# Fitting a nanobody to an IS110 family transposase

How does a binder grip a surface that is partly oily and partly polar? This site, on an IS110 family transposase from Allobaculum, mixes hydrophobic helical side chains with acidic groups and exposed strand backbone. Covering the oily parts sheds water favorably, but each polar group buried along with them needs a new partner.

Target sequence: MTIQIQKSVCAGLDVHKNNVYACVCCSVKDPKTNVDVLKLKSKKFRSNHTDLSEMCDWILEMTKKILKSQPHDPIDVYMESTGKYSTPVYNVCEEKKLIPHIVNPKHVRMITGQKTDQKDAAWIAELGINGLLRESYIPERRI

Starting nanobody (VHH): DVQLQASGGGSVQAGGSLRLSCVASQNLSDFNIVGWYRQVPGSQRERVALIFGGFPAYAGSVEGRFTISRDNAKNSIYLQMNNLKPEDSAVYYCRAGRRRFYWGQGTQVTVSS

Co-folded model of the target and the binder:
Amino acid sequence: MTIQIQKSVCAGLDVHKNNVYACVCCSVKDPKTNVDVLKLKSKKFRSNHTDLSEMCDWILEMTKKILKSQPHDPIDVYMESTGKYSTPVYNVCEEKKLIPHIVNPKHVRMITGQKTDQKDAAWIAELGINGLLRESYIPERRI
Amino acid sequence: DVQLQASGGGSVQAGGSLRLSCVASQNLSDFNIVGWYRQVPGSQRERVALIFGGFPAYAGSVEGRFTISRDNAKNSIYLQMNNLKPEDSAVYYCRAGRRRFYWGQGTQVTVSS
């Protein structure tokens, strides 16, 4: 914990049966000021393999467009466990060299805690870029 | 446009305690995320503690010893540091925002063995 790299980019996904809402969140640093700015871009995709592959390409392209020459780590992609619908999305992300993470919906609600309806992809991305999402999900057989 | 003023640093023996304060120039309730970072010379600034929507989170190296809190009525963010170790010596910076994040100036914490 003595070395900490603040992430410059992550993505949040809101996975549904037929659609995935994606949000790329980039932290843009102004080297001349004491200000970091989060820039978010969102887009909707269908859940078929072709469109999910396009979603991953879009994440990569938007990251490059927003961060330009600013260096970044491999892109973490966060999604809540939605039963069977998240597995195909997870697999396509891995194929595209993104780093997918399935997070526990109870944990997201605990962090959100407040009376807010912000559970969309942008919210997930904001939580992820601030290091608040842990892939602490333990499958039933690994308790 | 937002100013954060950190204070409360100082010198202390190992095992001692310090309380850092950070006062914001704007209504702190407008910020989703408030936190403390620290930096030793030659290293990158590291996250120590933050609050997101009332949810506190800590670096593993300080969990159980440090407590972050906020007082929206006083526009203030606090870091209570107990059982301090020489490894905790650093310049401490507060940070606050939602999508634009502002940094305070540092306050030096020195823990001697």

Each chain is numbered sequentially, without an antibody numbering scheme. All structures and binding outcomes here come from computation, and none has been measured. Each trial alters the running best, which is initially the starting nanobody.

## 1. G53N

The binder's G53, in CDR2, only grazes the target's I111. In the model, G53N renders the binder no more or less sticky toward the target, so the swap is set aside.

The asparagine brushes the target's W123 without forming a hydrogen bond. One marginal contact replaces another, which probably explains the tie.

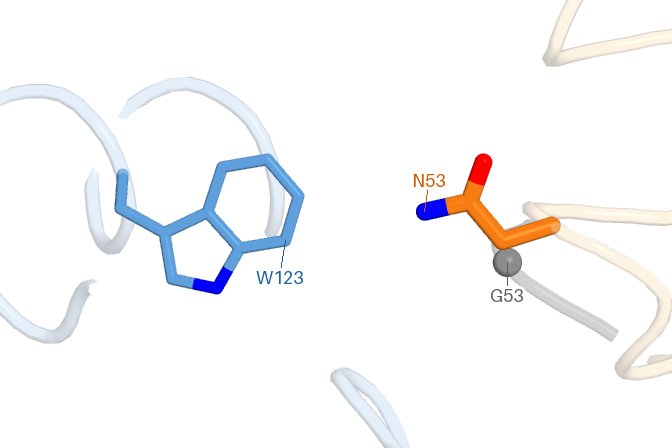
G53N beside the target's W123, with the old side chain in gray, the new one in orange and target residues in blue. Each close-up shows one of several predicted models, with close polar atoms joined by dashes; a bond that most other predictions lack is treated as absent in the text.

## 2. R99G

In CDR3, R99 pairs its backbone with the target's L38, packs against L38 and L40, and forms a salt bridge with E126. Predicted binding after R99G is reduced, and the swap is dropped.

Glycine keeps only the backbone bond. New contacts from the binder's R47 and W103 to the target's N130 and N34, respectively, apparently cannot repay the loss of arginine's hydrocarbon stem and charged tip.

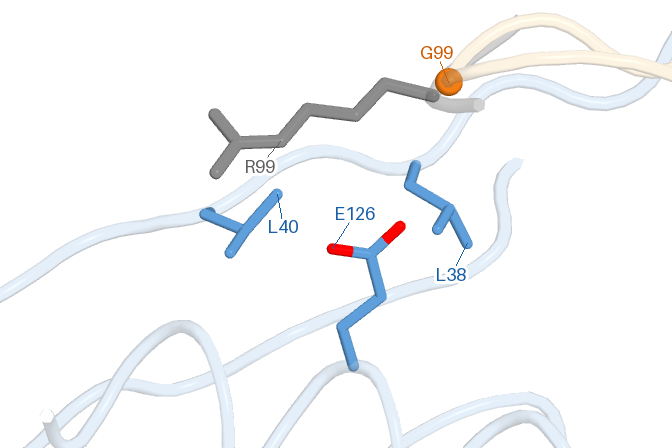
R99G with the target's L38, L40 and E126.

## 3. L50E and R99I

L50, in CDR2, rests against the target's L132, while R99 engages L38, L40 and E126. With L50E and R99I, the binder is predicted to hold the target far less firmly. Neither swap is kept.

No reliable binding geometry emerges. Glutamate would bring a charge against a leucine, and isoleucine cannot form a salt bridge. Either could be costly, and the trial does not separate them.

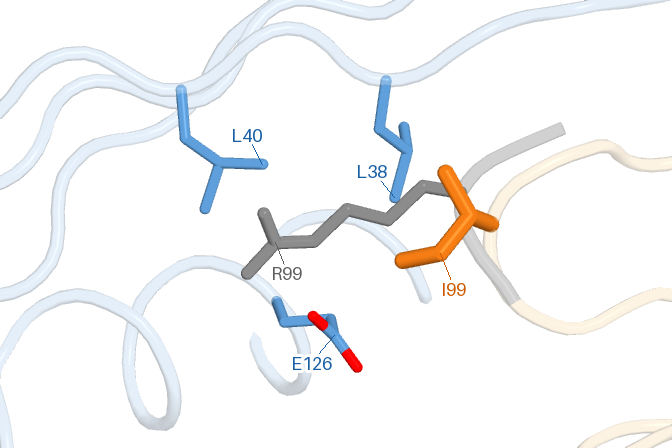
R99I with the target's L38, L40 and E126.

## 4. F101L

F101, in CDR3, makes a backbone hydrogen bond with the target's D36 and lays its ring against L38. In terms of predicted binding, F101L is neither a gain nor a loss relative to the running best, and phenylalanine stays.

Leucine preserves the backbone bond but gives up the packing, suggesting that the main chain matters more here than the ring.

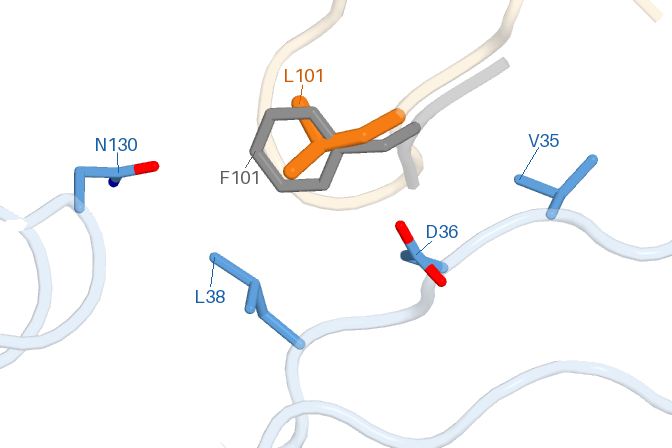
F101L with the target's V35, D36, L38 and N130.

## 5. R98L

The CDR3 residue R98 makes only glancing contact with the target's L38. In the model, R98L renders the binder much less sticky toward the target, and it is discarded.

The variant cannot be placed with confidence. So faint an original contact does not explain the drop, although arginine might support the loop's shape or offer longer-range attraction to acidic target residues.

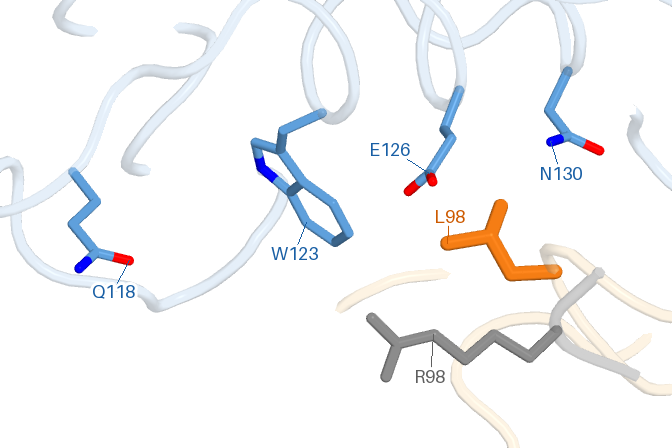
R98L with the target's Q118, W123, E126 and N130.

## 6. R99Q

R99 bridges the target's strand, at L38 and L40, and the helical residue E126. Computed binding after R99Q is weaker, so arginine remains.

Glutamine retains the backbone pairing and packing with L38, and even adds a hydrogen bond to that residue's backbone. Like glycine, however, it loses L40 and the salt bridge. The shared losses suggest that this position needs reach and positive charge.

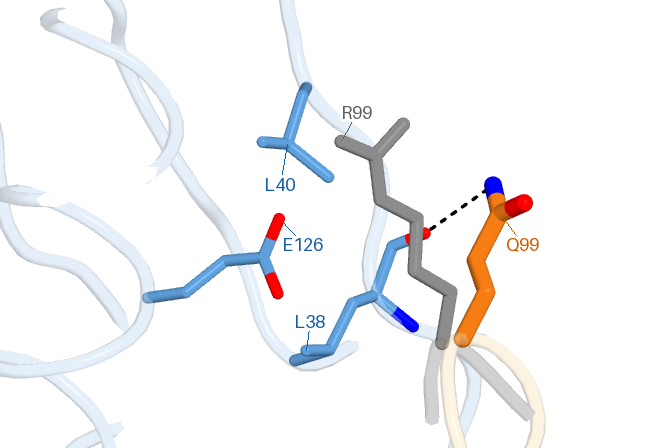
R99Q with the target's L38, L40 and E126.

## 7. R100N

R100, also in CDR3, packs against the target's V37. With R100N, the binder is expected to hold the target less firmly, and the running best stands.

The model settles on no dependable pose. Asparagine is shorter and uncharged, so the cause could be poorer coverage of the valine, the missing charge, or both.

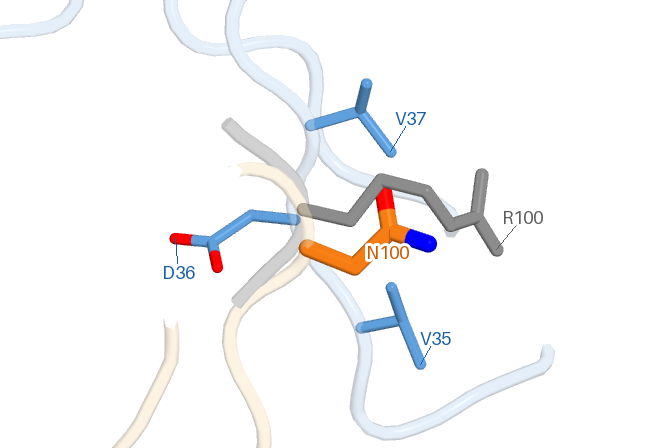
R100N with the target's V35, D36 and V37.

## 8. R100Y

Here the same arginine, lying against the target's V37, gives way to an aromatic residue. In terms of predicted binding, R100Y is a step backward from the running best and is not retained.

The placement is again uncertain. Since both a small amide and a large ring fall short, size alone seems an unlikely explanation. Arginine's charge or flexibility may matter.

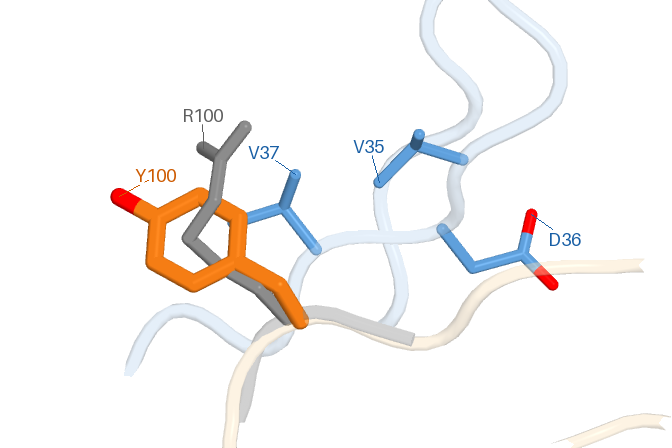
R100Y with the target's V35, D36 and V37.

## 9. Y102V

Y102, at the end of CDR3, skims the target's V35. In the model, Y102V renders the binder stickier toward the target, and this design becomes the running best.

Valine itself only brushes the target's N34 and V35. The gains lie elsewhere: the binder's R47 bonds to the backbone of I129 and packs against N130, while its A57 meets M1. Valine favors strand conformations, and may let the binder settle more closely as a whole.

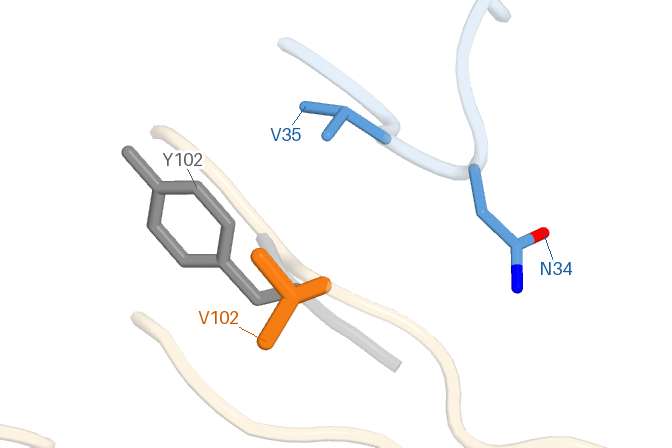
Y102V with the target's N34 and V35.

## 10. I33S and F101Y

In the running best, I33 of CDR1 lies in light contact with the target's N130. F101 pairs with the backbone of D36 and packs against D36 and L38. Predicted binding after I33S and F101Y is improved, and both swaps are carried forward.

Serine and tyrosine keep their predecessors' contacts, and the binder's F52 gains packing against the target's E126. Both swaps add a hydroxyl, which may suit the polar surroundings of N130, but neither can be credited alone.

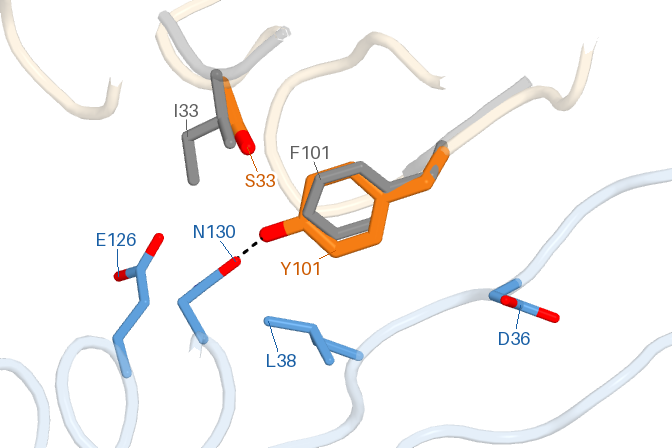
F101Y and I33S with the target's D36, L38, E126 and N130.

## 11. R100Y

In the updated design, R100 packs against both V35 and V37 of the target. With R100Y, the binder is predicted to hold the target much less firmly, and the swap is rejected.

Tyrosine still covers both valines. Elsewhere, the binder's F52 loses the target's E126, its R98 forms a salt bridge with that glutamate, and its L50 reaches I3. These mixed changes do not account for so large a drop, but covering the valines seems to be only part of arginine's role.

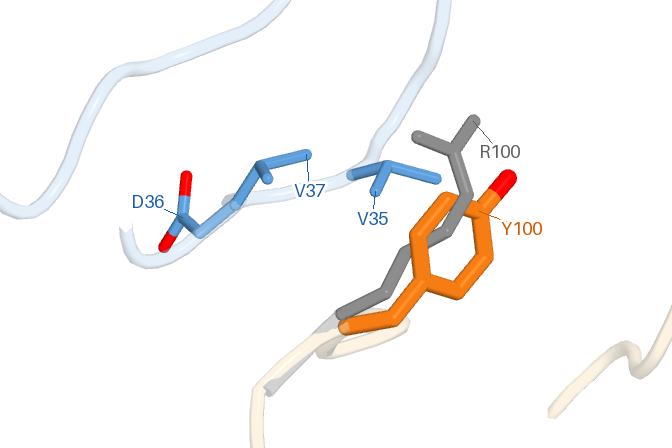
R100Y with the target's V35, D36 and V37.

## 12. F52I

F52, in CDR2, sits among the target's W123, E126, L127, N130 and L132. In terms of predicted binding, F52I is a long step backward from the running best, so phenylalanine stays.

Isoleucine loses E126 and L127, and the binder's R99 no longer packs against the target's L38. Hydrophobicity alone appears insufficient: a broad, flat ring can span this helical patch, whereas a shorter, branched chain covers only part of it.

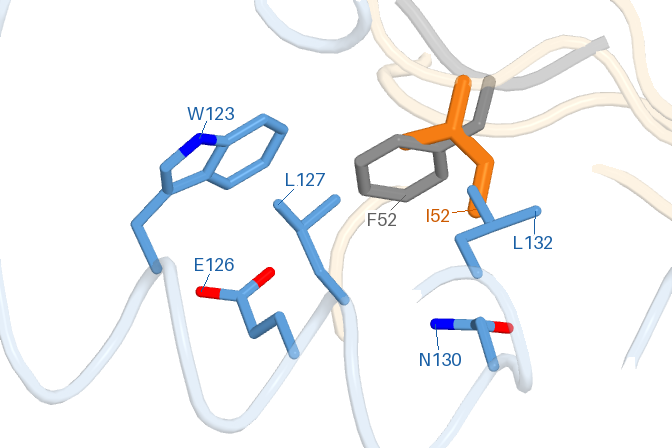
F52I with the target's W123, E126, L127, N130 and L132.

## 13. G53N

G53 still makes only passing contact with the target's I111, in a binder that now carries I33S, F101Y and Y102V. In the model, G53N renders the binder stickier toward the target, giving a new running best.

Asparagine hydrogen-bonds to the backbone of the target's I111 and T112 and packs against W123. The same swap was neutral in trial 1. Hydrogen bonds demand precise geometry, and the intervening swaps have probably shifted CDR2 into a position where the amide can find partners.

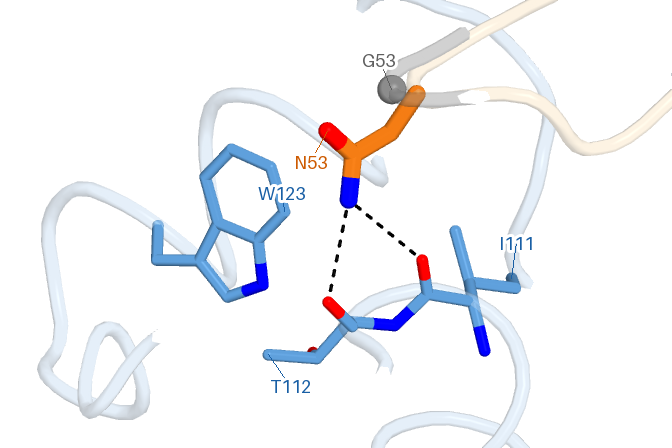
G53N with the target's I111, T112 and W123.

## 14. F52I and A57Y

F52 spans the target's W123, E126, L127, N130 and L132, while A57, also in CDR2, tucks against M1 and I3. Computed binding after F52I and A57Y is sharply reduced, and neither is adopted.

Isoleucine retains only W123 and L132. Tyrosine leaves M1 and I3 for I111 and L132. The binder's Q44 gains the target's I5, but N53 loses both backbone bonds and N32 loses its hydrogen bond to E126. Since F52I alone was already very costly, tyrosine's share is unclear, though it brings no rescue.

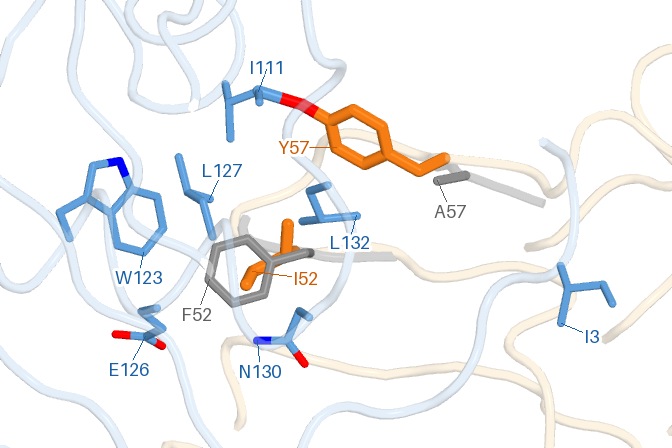
F52I and A57Y with the target's I3, I111, W123, E126, L127, N130 and L132.

## 15. A57M

The methyl group of A57 lies against M1 and I3, at the target's N-terminus. With A57M, the binder is expected to hold the target less firmly, so alanine is retained.

Like tyrosine, methionine loses those two contacts and reaches the target's L132. A small side chain probably lets the target's terminal segment lie close to CDR2.

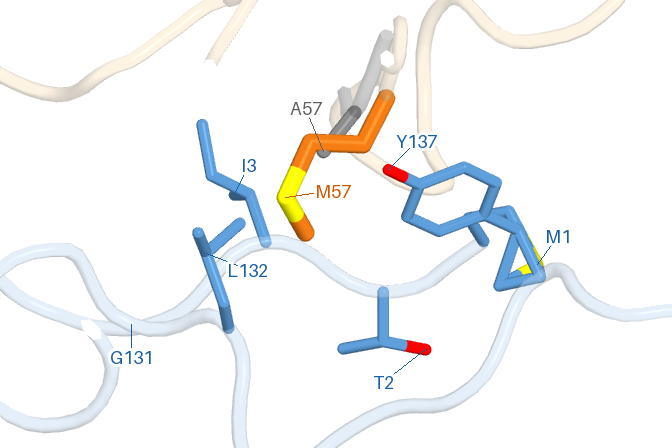
A57M with the target's M1, T2, I3, G131, L132 and Y137.

## 16. V102I

V102 lightly touches the target's N34 and V35. In terms of predicted binding, V102I is about level with the running best, and valine stays.

Isoleucine makes the same faint contacts, while the binder's W103 adds packing against the target's D36. This peripheral position seems to accept either beta-branched residue.

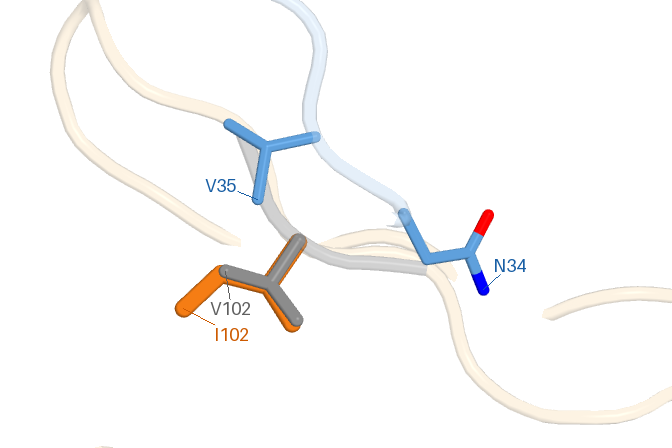
V102I with the target's N34 and V35.

## The best design

The overall best comes from trial 13 and carries I33S, G53N, F101Y and Y102V. It is predicted to bind far better than the starting nanobody, with a confidently modelled interface.

Final sequence: DVQLQASGGGSVQAGGSLRLSCVASQNLSDFNSVGWYRQVPGSQRERVALIFNGFPAYAGSVEGRFTISRDNAKNSIYLQMNNLKPEDSAVYYCRAGRRRYVWGQGTQVTVSS

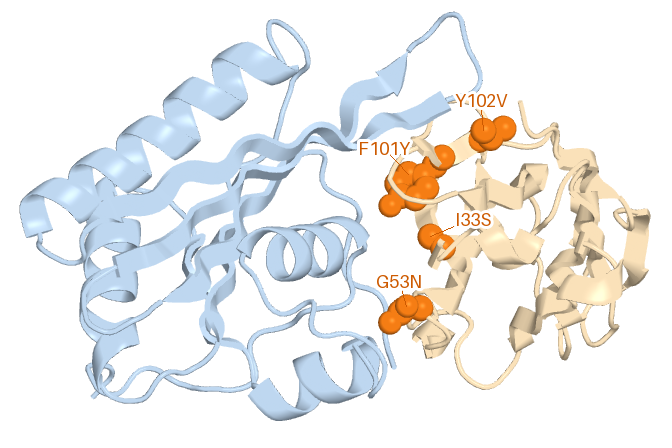
The whole final complex, with the target in pale blue, the binder in pale orange and side chains that differ from the start as orange spheres.

## What this target wants from a binder

On the helical patch around the target's W123, L127 and L132, the predictions favor an aromatic ring at binder position 52. Beside it, N53 supplies an amide for the backbone of I111 and T112, provided the rest of the binder positions it suitably. A small residue at 57 suits the target's N-terminus, where the neighboring Y58 pairs backbone to backbone with M1 and I3.

Along the target's strand, the binder's R99, Y101 and W103 make backbone bonds with L38, D36 and N34, respectively. Its R95 and R99 form salt bridges with D36 and E126, and in this design the hydroxyl-bearing Y101 also bonds to N130. Arginine is favored over every replacement tried at 98, 99 and 100, while valine or isoleucine suits 102. Serine at 33 and tyrosine at 101 are supported only as a pair.

The predictions argue against neutralizing those three consecutive arginines, trading the ring at 52 for a branched chain, or enlarging 57. They also show that a residue with few contacts, such as R98, can be costly to replace.